The target was the DUF306 domain-containing protein from Corynebacterium halotolerans.

Target sequence: MAVGAAAGALLLCGCDSPPGEDAPDPEGTWGSREPGHPELTLEADGRAHGTDGCNQFTGSWYLADTEITFVDMTSTLMACENVDDWFADAATATIDDDTMHCFDAAGREIGTLPRQG

Starting nanobody, numbered sequentially along its chain: QVQLVESGGGLVQAGGSLRLSCAASGSIFSRSRMGWYRQAPGKERELVAAIAASGMISYADSVKGRFTISRDNAKNTVYLQMNSLKPEDTAVYYCNFRRPLGDYPYKEGETYWGKGTPVTVSS

Backbone model:
């Protein structure tokens, strides 16, 4: 009854794990609904949209291994005082549980976005 | 210290194209947000295109589809490709540079300007 050591080895031959809790799940909405804070929605078809707290943006995303890359991002052209619009500089991201860690083009972490539940 | 040098302006017929360049000095160009503004005689300066360090791009409605902003971090240069030019695009074009968040993003006047490059579009 307690002899199950062989089951793990068979899974190594299968490279097609279903999406879910074993892999990053970027789809959904991240950040805050509060004005002046970033909110990012990643759609299943690869579209991205949201706000950096000041401007609204649209674009695309893809996941390679564990890294999310934002591509073809465009935004509105407003100036906002007293808004930390750090997400505008985000180029990539990774997910750790319910936290998205965002990085600039130089690979420096510049902020985090909580998953909206 | 940041120095910005615009080039590529000139006289062109309507429907023509020009490519503006803005060479920047300074150790933090790749982390900066860059923009192109223009000012026609008797008018206020207006932002026409911007590009963030991430590559995120925005355009004014008046130039969308005709102008393309890009940056080359290896050359510390931002470009503005202007196609399908119209007489109303006549202006002095300025590039500007805003420092990354945490330097001066919310301080009044912490924007660096070039001297401008004039563009004239004849009808």

All structures and binding effects here are model predictions, and experiments might show something different.

The first mutant carried A52K in the binder's CDR2, where alanine had lightly brushed the target's helical residues A88 and D89. The change was predicted to weaken binding to the target. No reliable pose emerged. Lysine could in principle have paired with the nearby aspartate, but its long side chain probably lacked room.

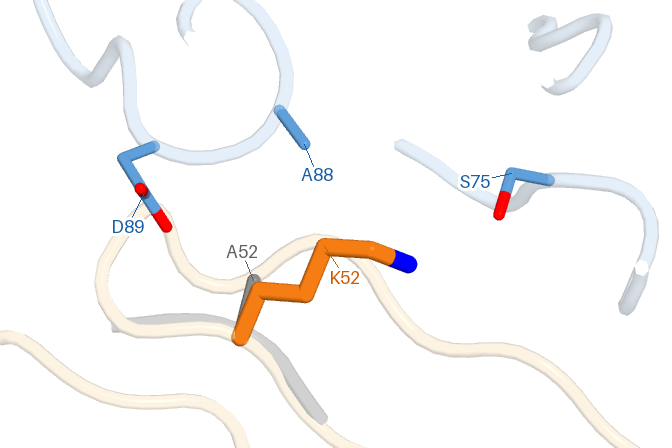
A52K laid onto the earlier pose, with the old side chain gray, the new one orange and target residues S75, A88 and D89 blue. These views use one predicted model apiece and draw its polar contacts as dashes; the text follows the consensus of the predictions, so the two can differ.

M56I replaced a CDR2 methionine that nestled against target F57, M73, T74, S75 and A88. The mutant was modelled as a worse binder than the starting design. It could not be placed with confidence, which suggested that hydrophobicity was not enough: isoleucine branches near the backbone and lacks methionine's flexible reach.

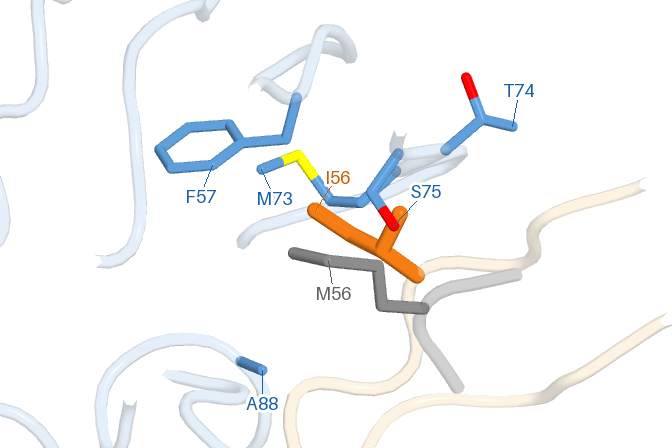
M56I laid onto the earlier pose, among target F57, M73, T74, S75 and A88.

P100R changed a CDR3 proline that had no lasting contact with the target. Predicted binding went up relative to the starting design, and the change was carried forward. The arginine formed salt bridges with target D84, D85 and D89 and lay against W86, so a long cation appeared to complement this acidic patch. Elsewhere, binder R31 gained a salt bridge to target D104 and packing against R108, while binder Y104 met target G111.

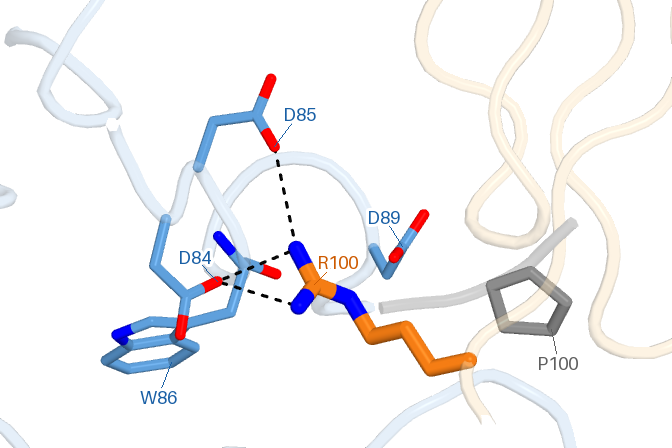
P100R with target D84, D85, W86 and D89.

R100W exchanged that arginine, with its links to the target's aspartates and W86, for tryptophan. The change greatly weakened predicted binding. The binder no longer took up a well-defined position, probably because a bulky, neutral ring could not replace the attraction between opposite charges.

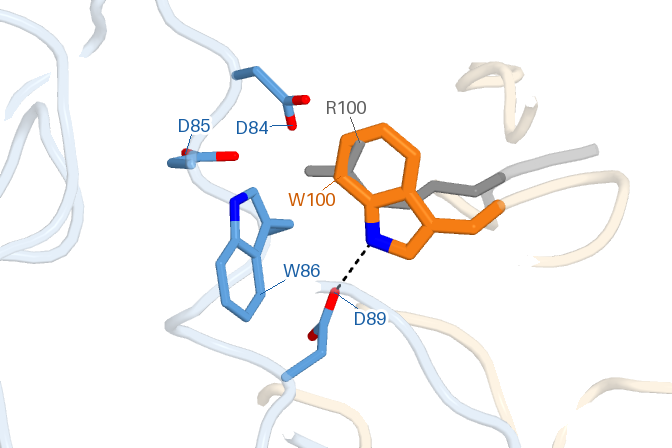
R100W with target D84, D85, W86 and D89.

A50G removed a CDR2 methyl group that only grazed target L77. The mutant was predicted to be about as good a binder as the best design so far, and alanine was retained. Glycine made no persistent contact, so the methyl had apparently contributed little.

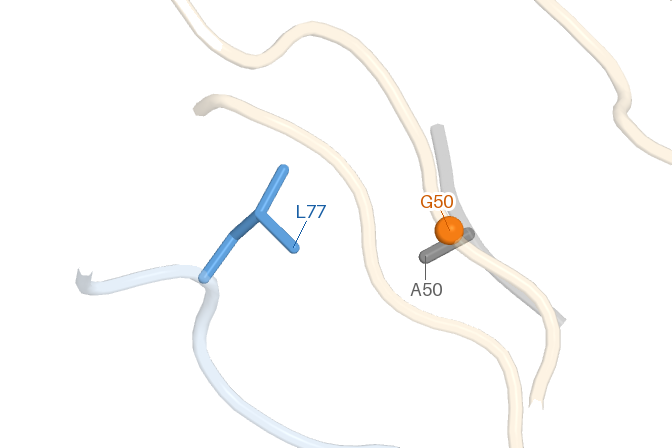
A50G beside target L77.

Y104Q replaced a CDR3 tyrosine that rested on target E109, I110 and G111. Computed binding stayed roughly level with the best design so far, and the change was not kept. Glutamine held no steady contact, and binder R100 lost its salt bridges to target D85 and D89, while the backbone of binder A53 gained a hydrogen bond to target D89. Either the lost contacts mattered little or the new bond offset them.

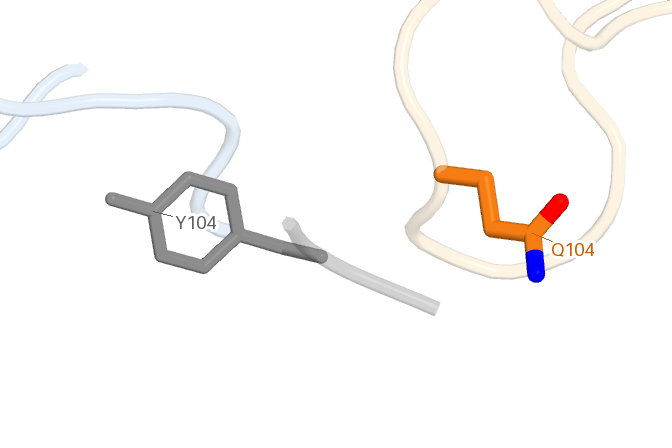
Y104Q, with the earlier binder laid onto the new pose and no target residue near enough to draw.

G102V added a branched side chain at a CDR3 glycine that lay just within reach of target R108. The change was predicted to weaken binding. Valine found no regular partner, and binder R100 lost its salt bridge to target D85, although binder Y106 gained packing against target D84. Glycine may have allowed a loop shape that valine disfavored.

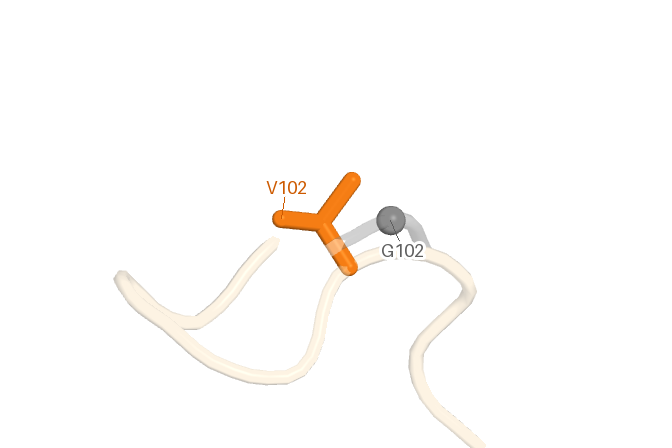
G102V, with no target residue near enough to draw.

S58V altered a CDR2 serine tucked against S75 and L77 in a target loop. The mutant was modelled as a far worse binder than the best design so far. No dependable arrangement of the complex was found. Valine's extra bulk may have crowded the loop, though the lost hydroxyl could also have mattered.

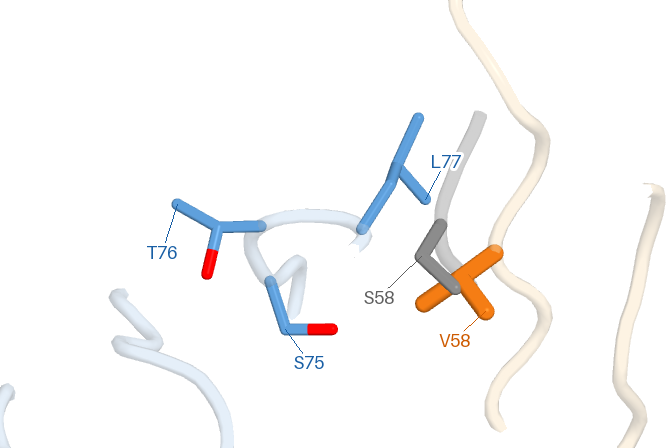
S58V with target S75, T76 and L77.

S58E put glutamate in place of the same serine, beside target S75 and L77. Predicted binding fell far below that of the best design so far. The pose was again uncertain. A longer side chain probably fitted poorly, and its negative charge may have been unwelcome on an already acidic target.

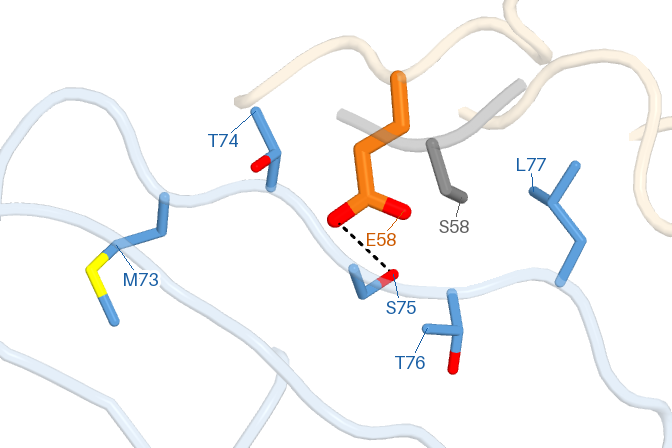
S58E with target M73, T74, S75, T76 and L77.

R31K changed a CDR1 arginine that formed a salt bridge with target D104 and lay against target R108 despite their like charges. The change sharply weakened computed binding. The mutant had no trustworthy pose, so positive charge alone seemed insufficient. Arginine's flat guanidinium group can stack on another arginine, an arrangement that lysine cannot reproduce.

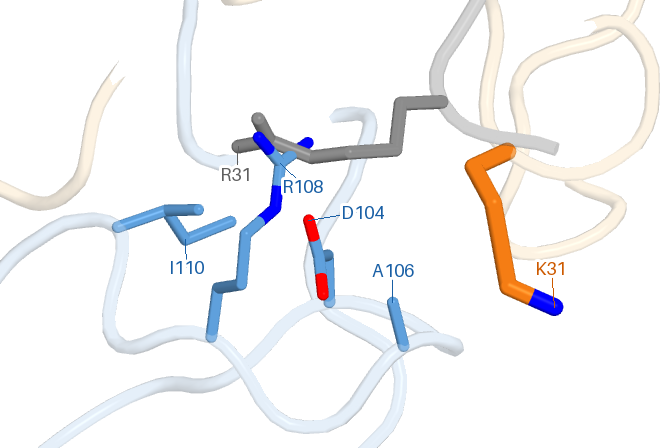
R31K with target D104, A106, R108 and I110.

I57S replaced a CDR2 isoleucine whose backbone was hydrogen bonded to the backbones of target M73 and S75. The mutant was predicted to be a better binder than the best design so far, and I57S was carried forward with P100R. Serine preserved the backbone bonds, binder A52 now pressed against target A88, and the backbone of binder A53 bonded to target D89. The smaller side chain may have let CDR2 settle more closely. Meanwhile, binder R33 lost its packing against target D89, and binder R31 and R100 lost their salt bridges to target D104 and D85, respectively, suggesting that neither bridge was essential.

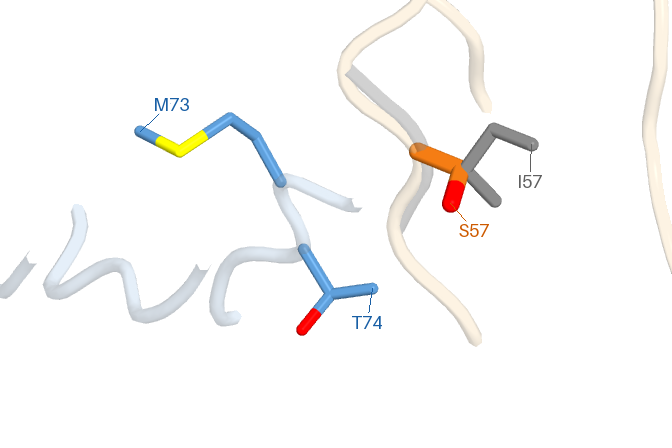
I57S with target M73 and T74.

S58T added a methyl group to the binder serine that adjoined target S75 and L77. Modelled binding dropped steeply relative to the best design so far. No clear binding position remained. Because threonine kept a hydroxyl, limited space became the simplest explanation for the results with valine, glutamate and threonine alike.

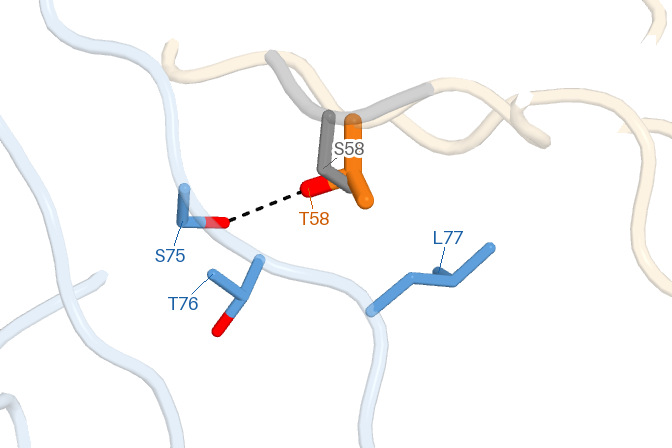
S58T with target S75, T76 and L77.

S30G removed the side chain of a CDR1 serine that had no consistent target contact. The change left predicted binding essentially unchanged and was not adopted. Glycine did not engage the target either, as expected for a position outside the working interface.

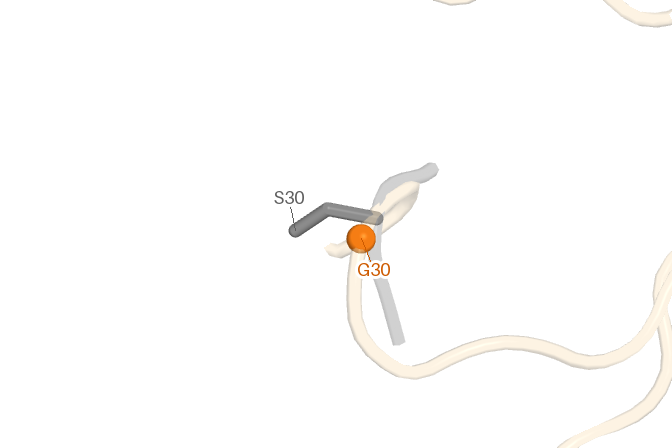
S30G, with no target residue near enough to draw.

M56V shortened the binder side chain that lay among target F57, M73, T74, S75 and A88. The mutant was computed to be a much worse binder than the best design so far. Like the isoleucine mutant, it could not be positioned reliably. Both results suggested that the site needed a long, unbranched side chain able to bend between the surrounding residues.

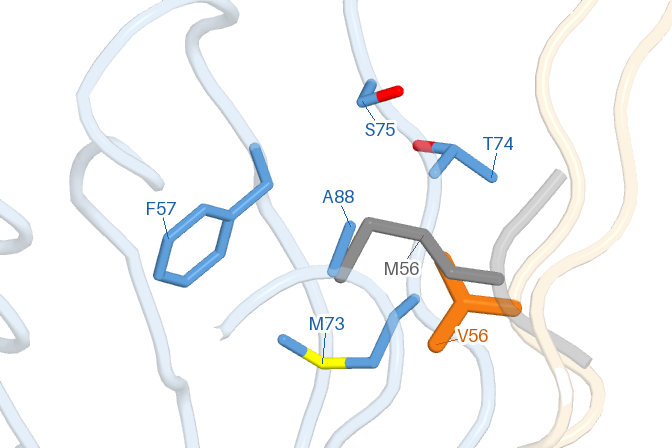
M56V among target F57, M73, T74, S75 and A88.

S54L replaced a CDR2 serine that hydrogen bonded to the backbone of target A88 and touched D89, A90 and A91. Predicted binding was far down on the best design so far. The complex had no convincing pose. Leucine could not supply the side-chain hydrogen bond and was probably too large for so close an approach, though the mutant did not separate these effects.

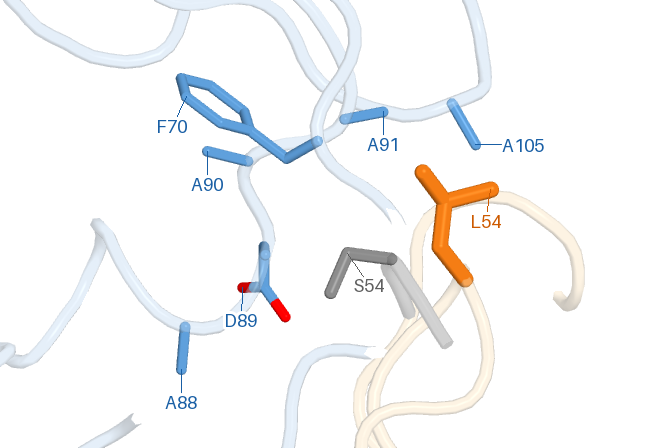
S54L with target F70, A88, D89, A90, A91 and A105.

Y59K changed a CDR2 tyrosine that made only glancing contact with target S75 and L77. The change was predicted to strengthen binding and was kept. Lysine touched the same residues just as lightly, and binder R100 lost its salt bridge to target D89, so the contacts did not explain the gain. Longer-range attraction to the acidic target was one possibility.

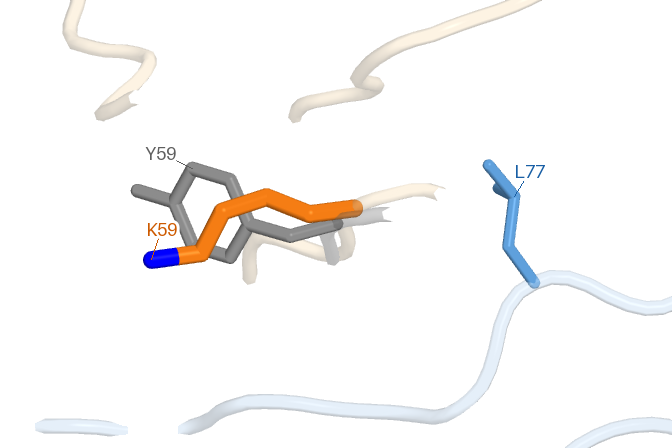
Y59K beside target L77.

A52Y placed an aromatic ring where the binder's alanine sat against target A88. The mutant was modelled as a far worse binder than the best design so far. Tyrosine still met target A88, but the binder shifted. Binder R33 lost its hydrogen bond to the backbone of target D85 and its salt bridges to D85 and D89, while binder R100 took up the equivalent contacts. As with lysine at this position, excess bulk was the likely cause, and the exchange of arginines evidently did not compensate.

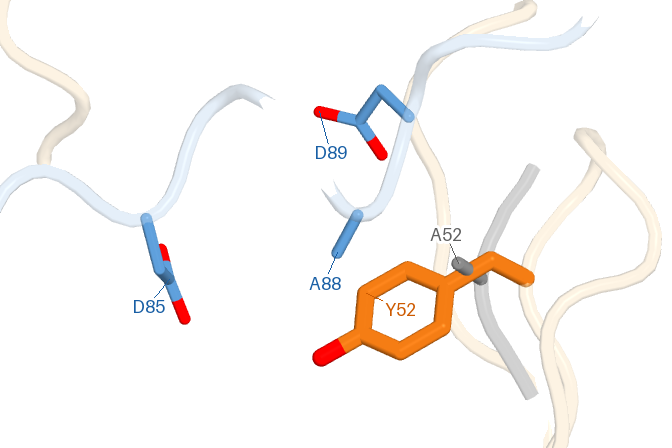
A52Y with target D85, A88 and D89.

The best design overall combined P100R, I57S and Y59K. It was predicted to bind far better than the starting nanobody, and its interface was modelled with confidence.

Final sequence: QVQLVESGGGLVQAGGSLRLSCAASGSIFSRSRMGWYRQAPGKERELVAAIAASGMSSKADSVKGRFTISRDNAKNTVYLQMNSLKPEDTAVYYCNFRRRLGDYPYKEGETYWGKGTPVTVSS

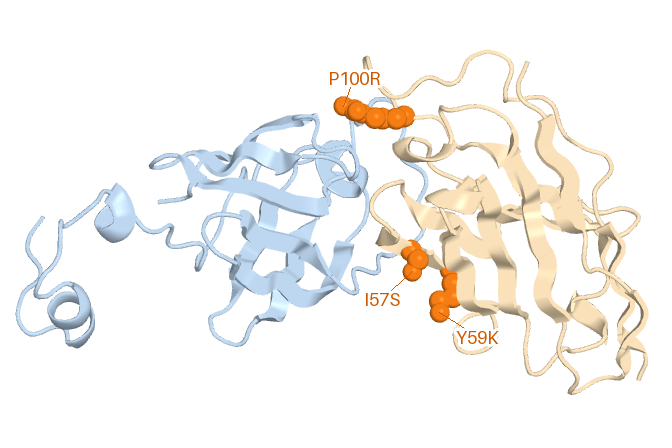
The final complex, with the target pale blue, the binder pale orange and the side chains changed by P100R, I57S and Y59K as orange spheres.

Against this target, the predictions favored a closely fitted CDR2. Binder M56 supplied a long, flexible, hydrophobic side chain among target F57, M73, T74, S75 and A88. Binder position 57 paired its backbone with target M73 and S75, and did better as serine than as isoleucine. Small binder residues suited the surrounding positions: A52 against target A88, S54 hydrogen bonded to that residue's backbone, and S58 against target S75 and L77. The binder's framework residue L47 also met target L77, but was never varied.

Around this core, the predictions favored arginines. In the final design, binder R100 paired with target D84 and rested on W86, binder R31 lay against target R108, and binder R33, also never varied, bridged to target D85 and D89. Lysine was preferred to tyrosine at binder position 59, while the changes tried at 30, 50 and 104 made little difference. The binder changes to avoid were larger side chains at 52, 54 or 58, branching near the backbone at 56, lysine at 31, tryptophan at 100 and valine in place of G102.